User: What chemical problem does this site on the cullin protein neddylation domain-containing protein, from Opisthokonta, pose for a nanobody?

The target sequence is MAESSDVLKAVDEDRKYVIQATIVRIMKARKTMKNQALSKRSFQQISQRFAPKIPDIKKAIETLLEKEYIERVDGSKDTFAYVA

The starting nanobody is QVQLQESGGGLVMTGGSLRLSCAVSGRRIGNLAIAWFRQAPGKEREFVSGMIVYDGSTYSADSVKDRFTISRDKTKNTVYLQMNSLKPEDTAVYYCAATYTSDLSDLLSPSNLKYWGQGTQVTVSS

Computed backbone of the complex, before any changes:
């Protein structure tokens, strides 16, 4: 039980990293994307490794905003830009 | 990281006005959603008004929507709550809180807000 719980935590952390890294790679290449398009492309690419949940992608975007890897575009509805 | 500091509270007569400020440091407010909550003695924190800062969309609780206005000044990295026609039942500690969301509905519950200020007291006397 405890060993299974530790493995699940490690898998969860790896998956968070994969989601964040995928979003950064997409944004680095695209520079500017609307949230819906970013989420869709992220979902498609992550699905090659595991079945992502939309809330996990949303949380990862929020983390990347907090870390300043991406930023919101002023005056544009729900649009992100990559921060060089 | 994100730090919030409220100011502008005080004692005011019924019918009076106050403007609260929520100064944000550590991050630009343009990436944040910001909301005001208030807590009267013995009560839970309740939502007052909120804003998705980058697009300017706002939502206010029905009890205050005709009297309170939330606004932003990106150059000062500050969000304001203009409180007009104040009533004794508006007496509370007012908190600003912030999180990273594009959905106004996320601002309605205190549990959805990641960063909190220390609060500023507003007292409305008869």
């Amino acid at each position: 039980m405890a060993e299974s719980s530790d493995v699940l935590k490690a898998v969860d952390e790896d998956r968070k990293y994969v989601i964040q890294a995928t979003i950064v790679r997409i944004m680095k290449a695209r520079k500017t994307m609307k949230n819906q398009a970013l989420s869709k492309r992220s979902f498609q690419q992550i699905s090659q490794r595991f079945a992502p949940k939309i809330p996990d992608i949303k949380k990862a975007i929020e983390t990347l905003l907090e870390k300043e890897y991406i930023e919101r575009v002023d005056g544009s509805k729900d649009t992100f830009a990559y921060v060089a | 990281q994100v730090q919030l500091q409220e100011s502008g509270g005080g004692l005011v007569m019924t019918g009076g006005s106050l403007r609260l400020s929520c100064a944000v440091s550590g991050r630009r407010i343009g990436n944040l959603a910001i909301a005001w909550f208030r807590q009267a003695p013995g009560k839970e924190r309740e939502f007052v008004s909120g804003m998705i800062v980058y697009d300017g969309s706002t939502y206010s609780a029905d009890s205050v929507k005709d009297r309170f206005t939330i606004s932003r000044d990106k150059t000062k990295n500050t969000v304001y709550l203009q409180m007009n026609s104040l009533k004794p039942e508006d007496t509370a500690v007012y908190y600003c809180a912030a999180t990273y969301t594009s959905d106004l509905s996320d601002l309605l519950s205190p549990s959805n807000l990641k960063y909190w200020g220390q609060g500023t007291q507003v007292t409305v006397s008869s």

Advisor: The binder has to accommodate a surface of mixed charge. Numbering sequentially along each chain, the target offers Lys58, Glu62, Leu65 and Glu66 in a helix, Ile70, Glu71 and Arg72 in a strand, and Glu68, Val73, Asp74 and Asp78 in loops. Acids predominate, interspersed with bases and hydrophobic side chains. All structures and binding outcomes here are predictions, with no affinity measurements behind them.

User: Is a design with p.Gly30Ala and p.Asp106Gly worth synthesizing for tighter binding?

Advisor: No, it is predicted to bind worse than the start, which remains the working design. Gly30 in CDR1 only grazes target Arg72, while Asp106 in CDR3 forms a salt bridge with target Lys58. The variant has no reliable pose. Losing that charge pair may hurt, but the swaps cannot be judged separately.

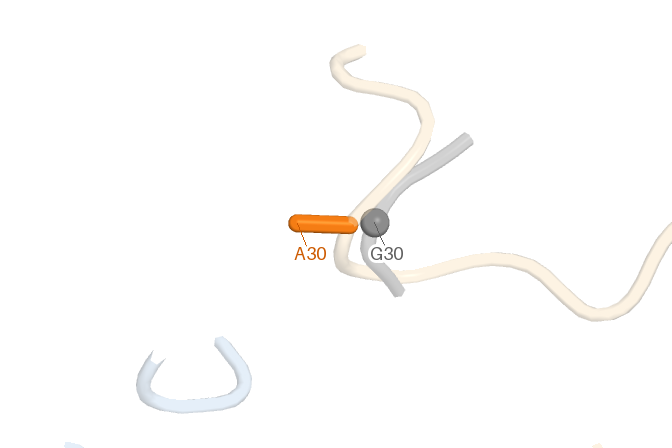
Close-up of p.Gly30Ala, with old in gray and new in orange; target residues would be blue, but none is near enough to draw. These views use one predicted model apiece and draw its polar contacts as dashes; the text counts only contacts that most of the models share.

User: How do p.Asn31Ala and p.Tyr100Arg affect recognition?

Advisor: Predicted recognition suffers. Asn31 in CDR1 hydrogen-bonds to the backbone of target Arg72, and Tyr100 in CDR3 rests against target Glu62, Leu65 and Glu66. This design removes both an amide and a ring, and its placement is uncertain, so either could be responsible.

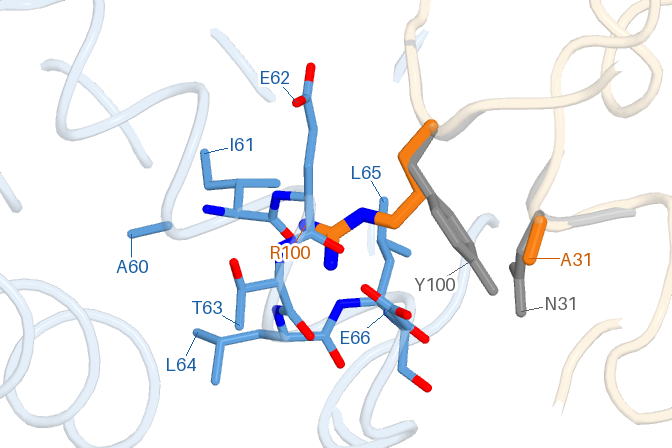
The p.Tyr100Arg and p.Asn31Ala variant laid onto the earlier pose, near target Glu62, Leu65 and Glu66.

User: Tag p.Tyr100Arg with p.Tyr115Gln: better, worse or tie?

Advisor: Worse, by prediction, with no dependable pose. Besides the ring at 100, this replaces CDR3's Tyr115, which hydrogen-bonds to target Glu66. Arginine might seem suited to the nearby acids, yet both designs containing Arg100 fall behind, although neither tests it alone.

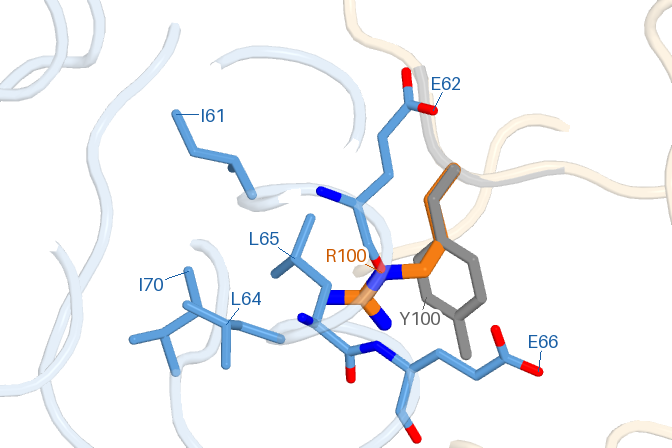
Close-up of p.Tyr100Arg laid onto the earlier pose, near target Glu62, Leu65 and Glu66.

User: Rate p.Tyr100Phe: helps, hurts or neutral?

Advisor: It is predicted to help, and joins the working design. Phe100 keeps contact with target Leu65 and Glu66 but lets go of Glu62, suggesting the ring matters more than the hydroxyl. In CDR1, Arg27 gains a hydrogen bond to the target's Leu65 backbone, and Arg28 engages its Arg72 backbone and Asp74. Salt bridges from binder Arg27 to target Glu68 and framework Lys74 to target Asp74 disappear, so the gain may reflect a wider readjustment.

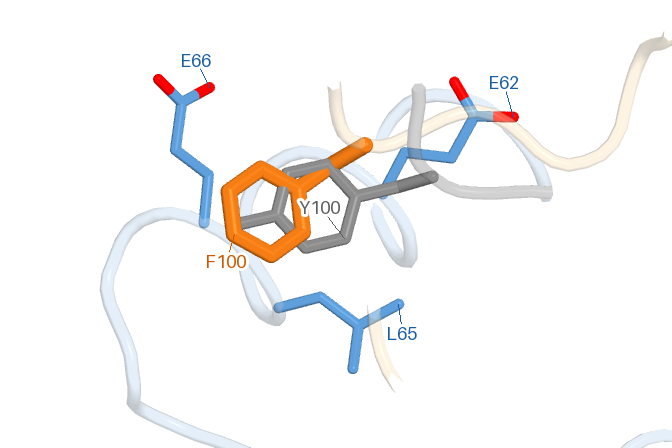
Close-up of p.Tyr100Phe with target Glu62, Leu65 and Glu66.

User: Would ordering p.Gly30Tyr with p.Tyr54His give me a better binder?

Advisor: No, the prediction is an equivalent one, so neither swap is kept. Tyr30 covers target Arg72, Val73 and Asp74, far more than glycine does. In CDR2, His54 hydrogen-bonds to target Arg72 but gives up tyrosine's contact with Asp78. Binder Arg28 loses its bonds to the target, while Arg27 and Lys74 recover their salt bridges. Gains and losses may cancel.

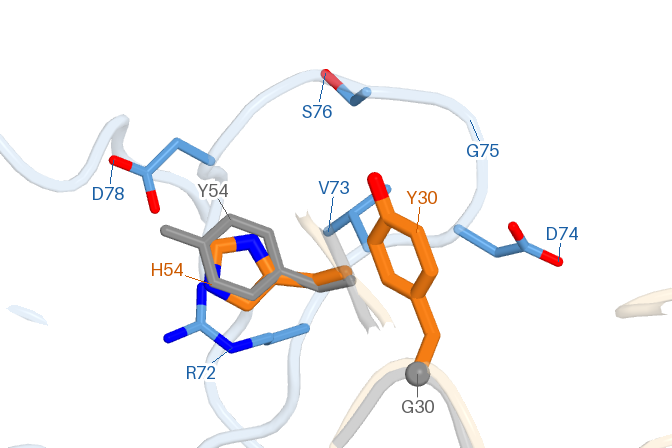
Close-up of p.Gly30Tyr and p.Tyr54His with target Arg72, Val73, Asp74 and Asp78.

User: Is p.Asn31Glu with p.Phe100Lys worth making?

Advisor: No, predicted binding is far worse, and no pose is trustworthy. Glutamate replaces the amide bonded to the target's Arg72 backbone, bringing negative charge near its Glu71. Lysine replaces the ring against target Leu65 and Glu66. Both repulsion and lost packing are plausible.

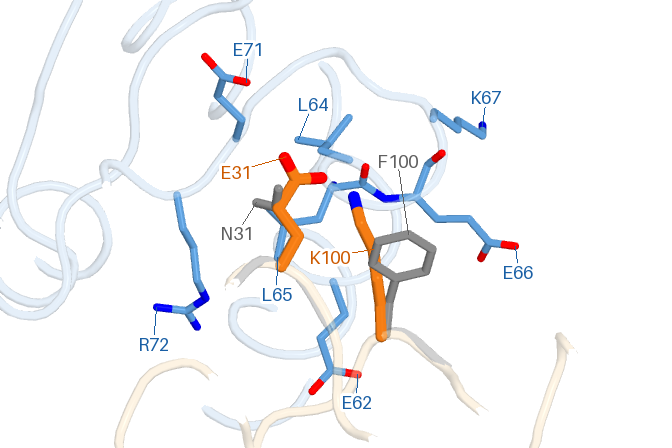
The p.Phe100Lys and p.Asn31Glu variant laid onto the earlier pose, near target Leu65, Glu66, Glu71 and Arg72.

User: What does p.Tyr115Lys do to recognition?

Advisor: Predicted recognition improves, and Lys115 is carried forward. In the working design Tyr115 only brushes target Glu66, and lysine makes no lasting contact. The contacts do not explain the gain, though added positive charge might suit this acidic surface.

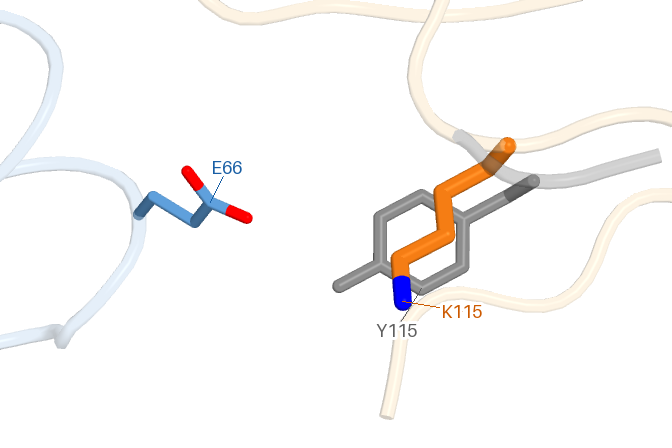
Close-up of p.Tyr115Lys with target Glu66.

User: Better, worse or tie for p.Gly30Leu with p.Phe100Tyr?

Advisor: Better, as modelled, and both enter the working design. Leu30 lies against target Arg72, Val73 and Asp74, where glycine makes only glancing contact, and Tyr100 reaches target Glu62 again. Binder Asn31 now touches target Glu71, and binder Lys74 replaces Arg28 as the salt-bridge partner of target Asp74. Since phenylalanine outperforms tyrosine earlier, leucine may supply the gain, but it is not tested alone.

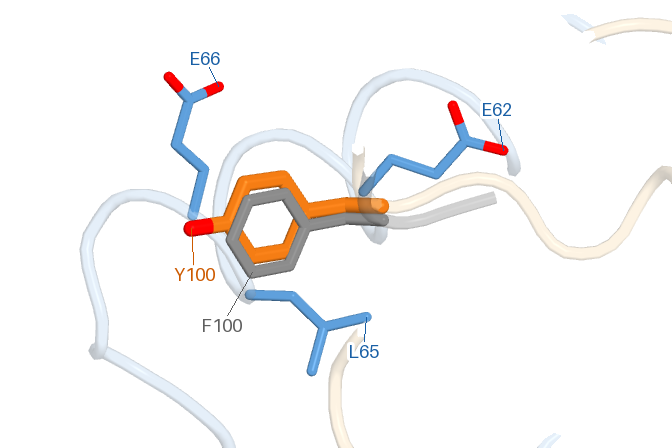
Close-up of p.Phe100Tyr with target Glu62, Leu65 and Glu66.

User: Does p.Leu30Arg with p.Tyr100Ile help or hurt?

Advisor: It hurts greatly in the prediction, leaving no credible pose. Arginine puts positive charge where leucine packs against target Arg72, and branched isoleucine may not span the helix from target Glu62 to Glu66 as a flat ring does. Two packing contacts change together, so the blame is unresolved.

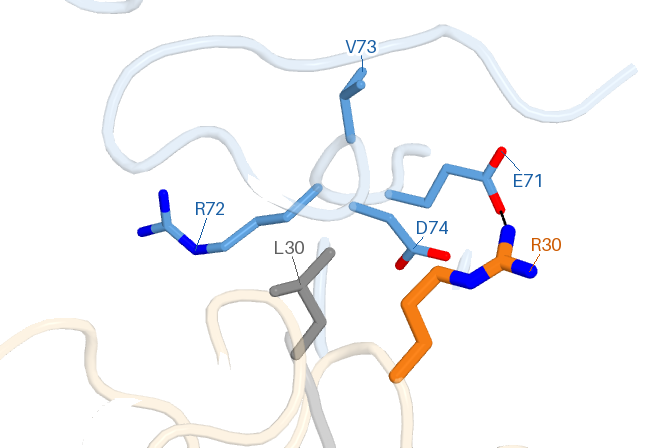
Close-up of p.Leu30Arg with target Glu71, Arg72, Val73 and Asp74.

User: Would ordering p.Asn31Ser with p.Ile52Thr get me a better binder?

Advisor: No, a worse one is expected. The shorter Ser31 keeps the bond to the target's Arg72 backbone but no longer touches Glu71. Position 52 in CDR2 has no stable contact either way. Binder Tyr54 loses its hydrogen bond to target Asp78, and Lys114 its packing against target Glu66. New hydrogen bonds from binder Arg27 and Thr101 to the helix apparently do not compensate.

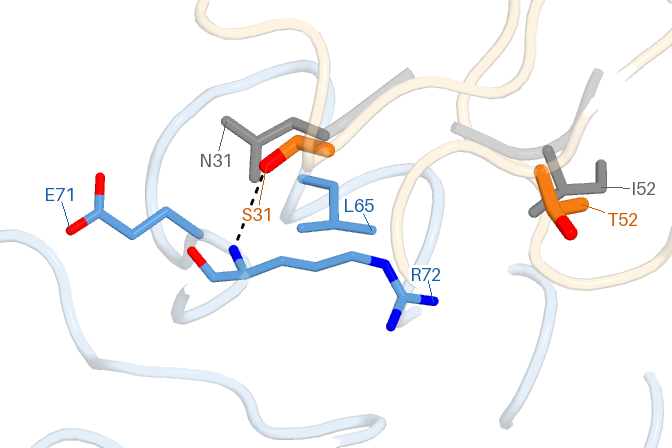
Close-up of p.Asn31Ser and p.Ile52Thr with target Leu65, Glu71 and Arg72.

User: Should I synthesize p.Arg28Glu with p.Ser102Val for tighter binding?

Advisor: No, it is computed to bind far worse, with no settled pose. Binder Arg28 pairs with target Glu71 and hydrogen-bonds to the Arg72 backbone, so glutamate could turn attraction into repulsion. Ser102 in CDR3 only skims target Lys58, Glu62 and Arg72, and valine's share of the loss is unknown.

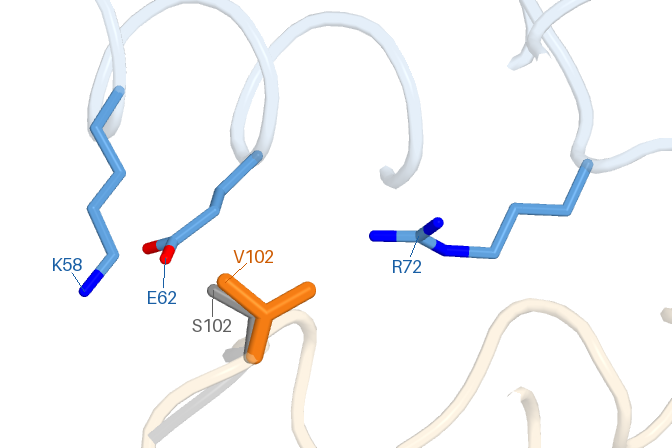
Close-up of p.Ser102Val laid onto the earlier pose, with target Lys58, Glu62 and Arg72.

User: Can you explain the effect of p.Asn31Leu on recognition?

Advisor: Predicted recognition suffers severely, and the binder cannot be placed reliably. Asn31 sits against target Glu71 while bonding to the Arg72 backbone. Leucine is similar in size but has no polar side-chain atoms, which suggests that bulk alone is insufficient here.

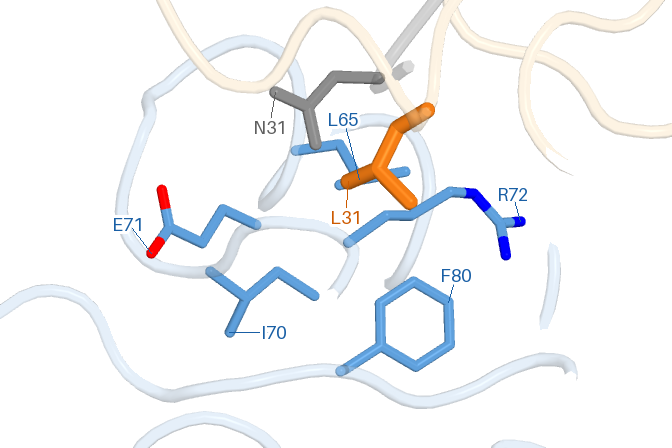
Close-up of p.Asn31Leu laid onto the earlier pose, near target Leu65, Ile70, Glu71 and Arg72.

User: Which tag fits p.Tyr54Pro: better, worse or tie?

Advisor: Worse, by a wide predicted margin, and without a convincing pose. Tyr54 packs against target Arg72 and Asp78 and hydrogen-bonds to the latter. Proline removes the aromatic ring and hydroxyl, and its rigid backbone may also distort CDR2.

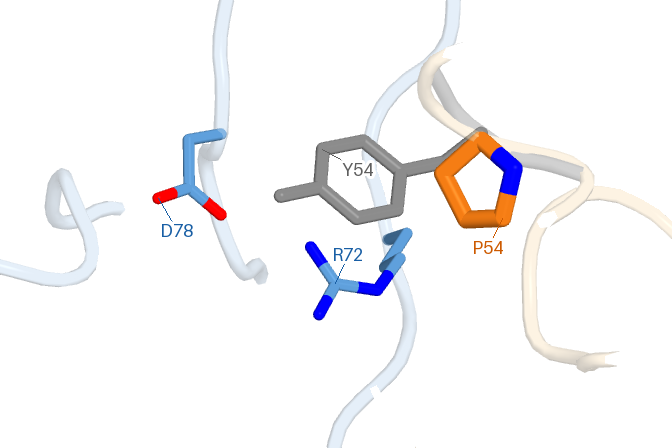
Close-up of p.Tyr54Pro laid onto the earlier pose, with target Arg72 and Asp78.

User: How would you rate p.Asp103Tyr?

Advisor: It is predicted to hurt badly, leaving the pose uncertain. Asp103 in CDR3 has no persistent target contact, so lost contacts cannot explain this. Its negative charge may be useful near target Lys58, or the large ring may disturb the loop.

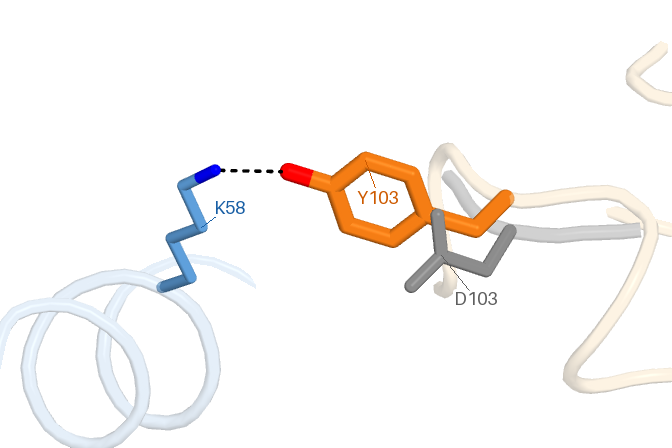
Close-up of p.Asp103Tyr with target Lys58.

User: Would p.Arg28Gln with p.Thr101Val be a better binder to order?

Advisor: No, a much worse one is predicted, with no firm pose. Glutamine cannot reproduce Arg28's salt bridge to target Glu71. Valine removes the hydroxyl of CDR3's Thr101, which only lightly meets target Glu62. The lost charge is the likelier cause, though unproven.

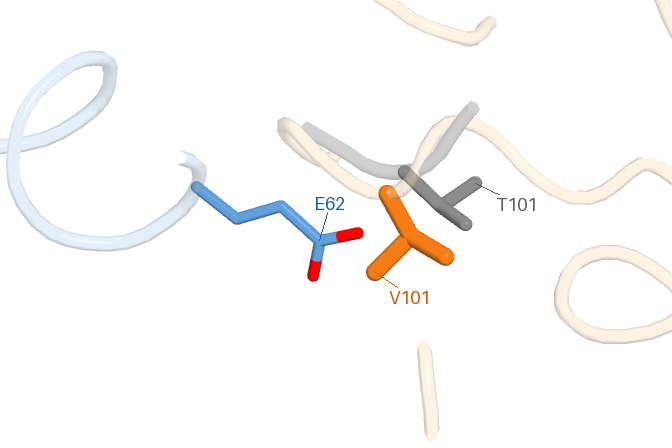
Close-up of p.Thr101Val laid onto the earlier pose, with target Glu62.

User: Is p.Arg28Asp worth synthesizing?

Advisor: No, expected binding is far worse. Arginine's bonds to target Glu71 and the Arg72 backbone vanish, aspartate finds no lasting partner, and the binder shifts. This single swap supports the inference that position 28 needs a long, positive side chain beside these acids.

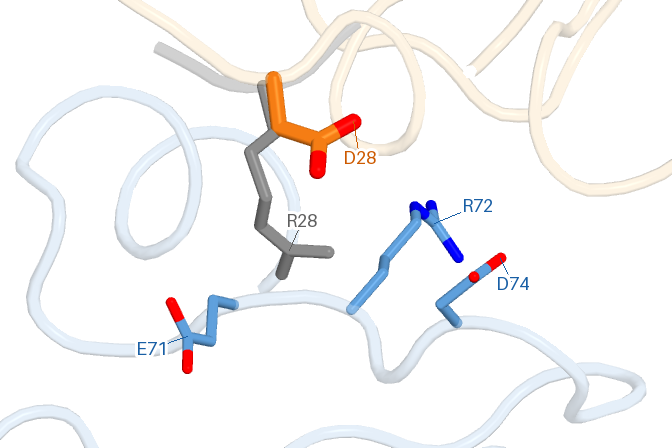
Close-up of p.Arg28Asp with target Glu71, Arg72 and Asp74.

User: How does recognition respond to p.Leu30Trp with p.Asp103Glu?

Advisor: It improves in the prediction, and both swaps join the working design. Trp30 gives up leucine's contact with target Val73 but still packs on Arg72 and Asp74, and adds a hydrogen bond to the Arg72 backbone. Glu103, one carbon longer than aspartate, reaches target Lys58 to form a salt bridge. Either or both could contribute.

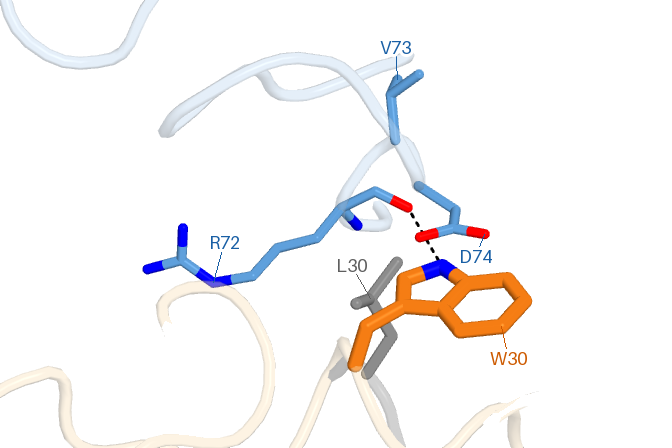
Close-up of p.Leu30Trp with target Arg72, Val73 and Asp74.

User: Tag p.Asn31Asp as better, worse or tie.

Advisor: Far worse, as computed. Asp31 retains the contacts with target Glu71 and the Arg72 backbone, but binder Arg27 and Trp30 lose their hydrogen bonds to the target's Ile70 and Arg72 backbones, respectively. A negative charge beside target Glu71 may unsettle CDR1.

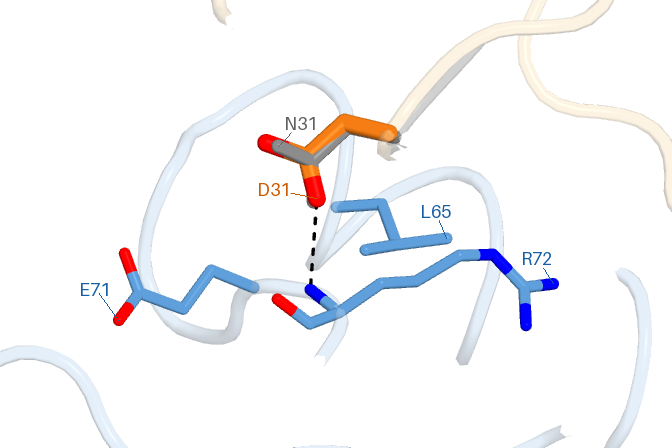
Close-up of p.Asn31Asp with target Leu65, Glu71 and Arg72.

User: Rate p.Tyr54Phe with p.Glu103Gln: helps, hurts or neutral?

Advisor: The pair is predicted to hurt. Phe54 still packs against target Arg72 and Asp78 but lacks the hydroxyl that bonds to Asp78, and neutral Gln103 loses the salt bridge to target Lys58. Two polar links go at once, so their individual costs are unknown.

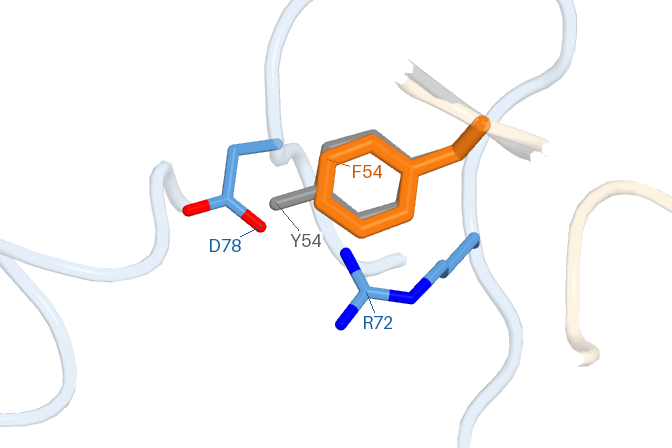
Close-up of p.Tyr54Phe with target Arg72 and Asp78.

User: Which design is best overall?

Advisor: The one carrying p.Gly30Trp, p.Asp103Glu and p.Tyr115Lys relative to the start, with Tyr100 restored. It is predicted to bind far better than the starting nanobody, although its modelled interface is only moderately certain.

Its sequence is QVQLQESGGGLVMTGGSLRLSCAVSGRRIWNLAIAWFRQAPGKEREFVSGMIVYDGSTYSADSVKDRFTISRDKTKNTVYLQMNSLKPEDTAVYYCAATYTSELSDLLSPSNLKKWGQGTQVTVSS

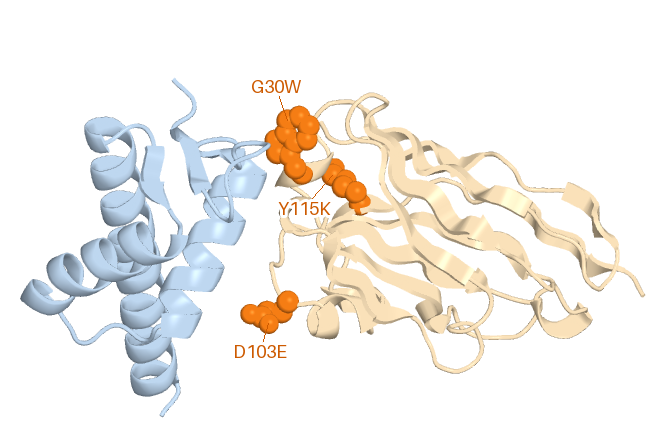
The final complex, with the target pale blue, the binder pale orange and side chains that differ from the start as orange spheres.

User: What does this target want from a binder?

Advisor: Along the target's strand and adjoining loops, the predictions favor a CDR1 that combines packing with hydrogen bonds to the backbone. That means a large uncharged residue at 30, with tryptophan in the best design, and neutral, polar Asn31. Binder Arg27 bonds to the target's Leu65 and Ile70 backbones, and Arg28 appears worth keeping even though it is not among the final design's main contacts. Binder Tyr54 supplies a ring against target Arg72 and a hydroxyl for Asp78, while framework Lys74 pairs with target Asp74.

On the helix, they favor tyrosine or phenylalanine at binder position 100 over target Leu65, Glu103 reaching target Lys58, and Lys114 pairing with target Glu66. Lysine at 115 is favored without a direct contact. Binder Asp106 ends up near the like charge of target Glu62, a possible weak point.

The predictions disfavor acids at binder positions 28 and 31, leucine at 31, proline at 54 and tyrosine at 103. Designs lacking an aromatic ring at 100 also fare poorly, though each carries a second swap.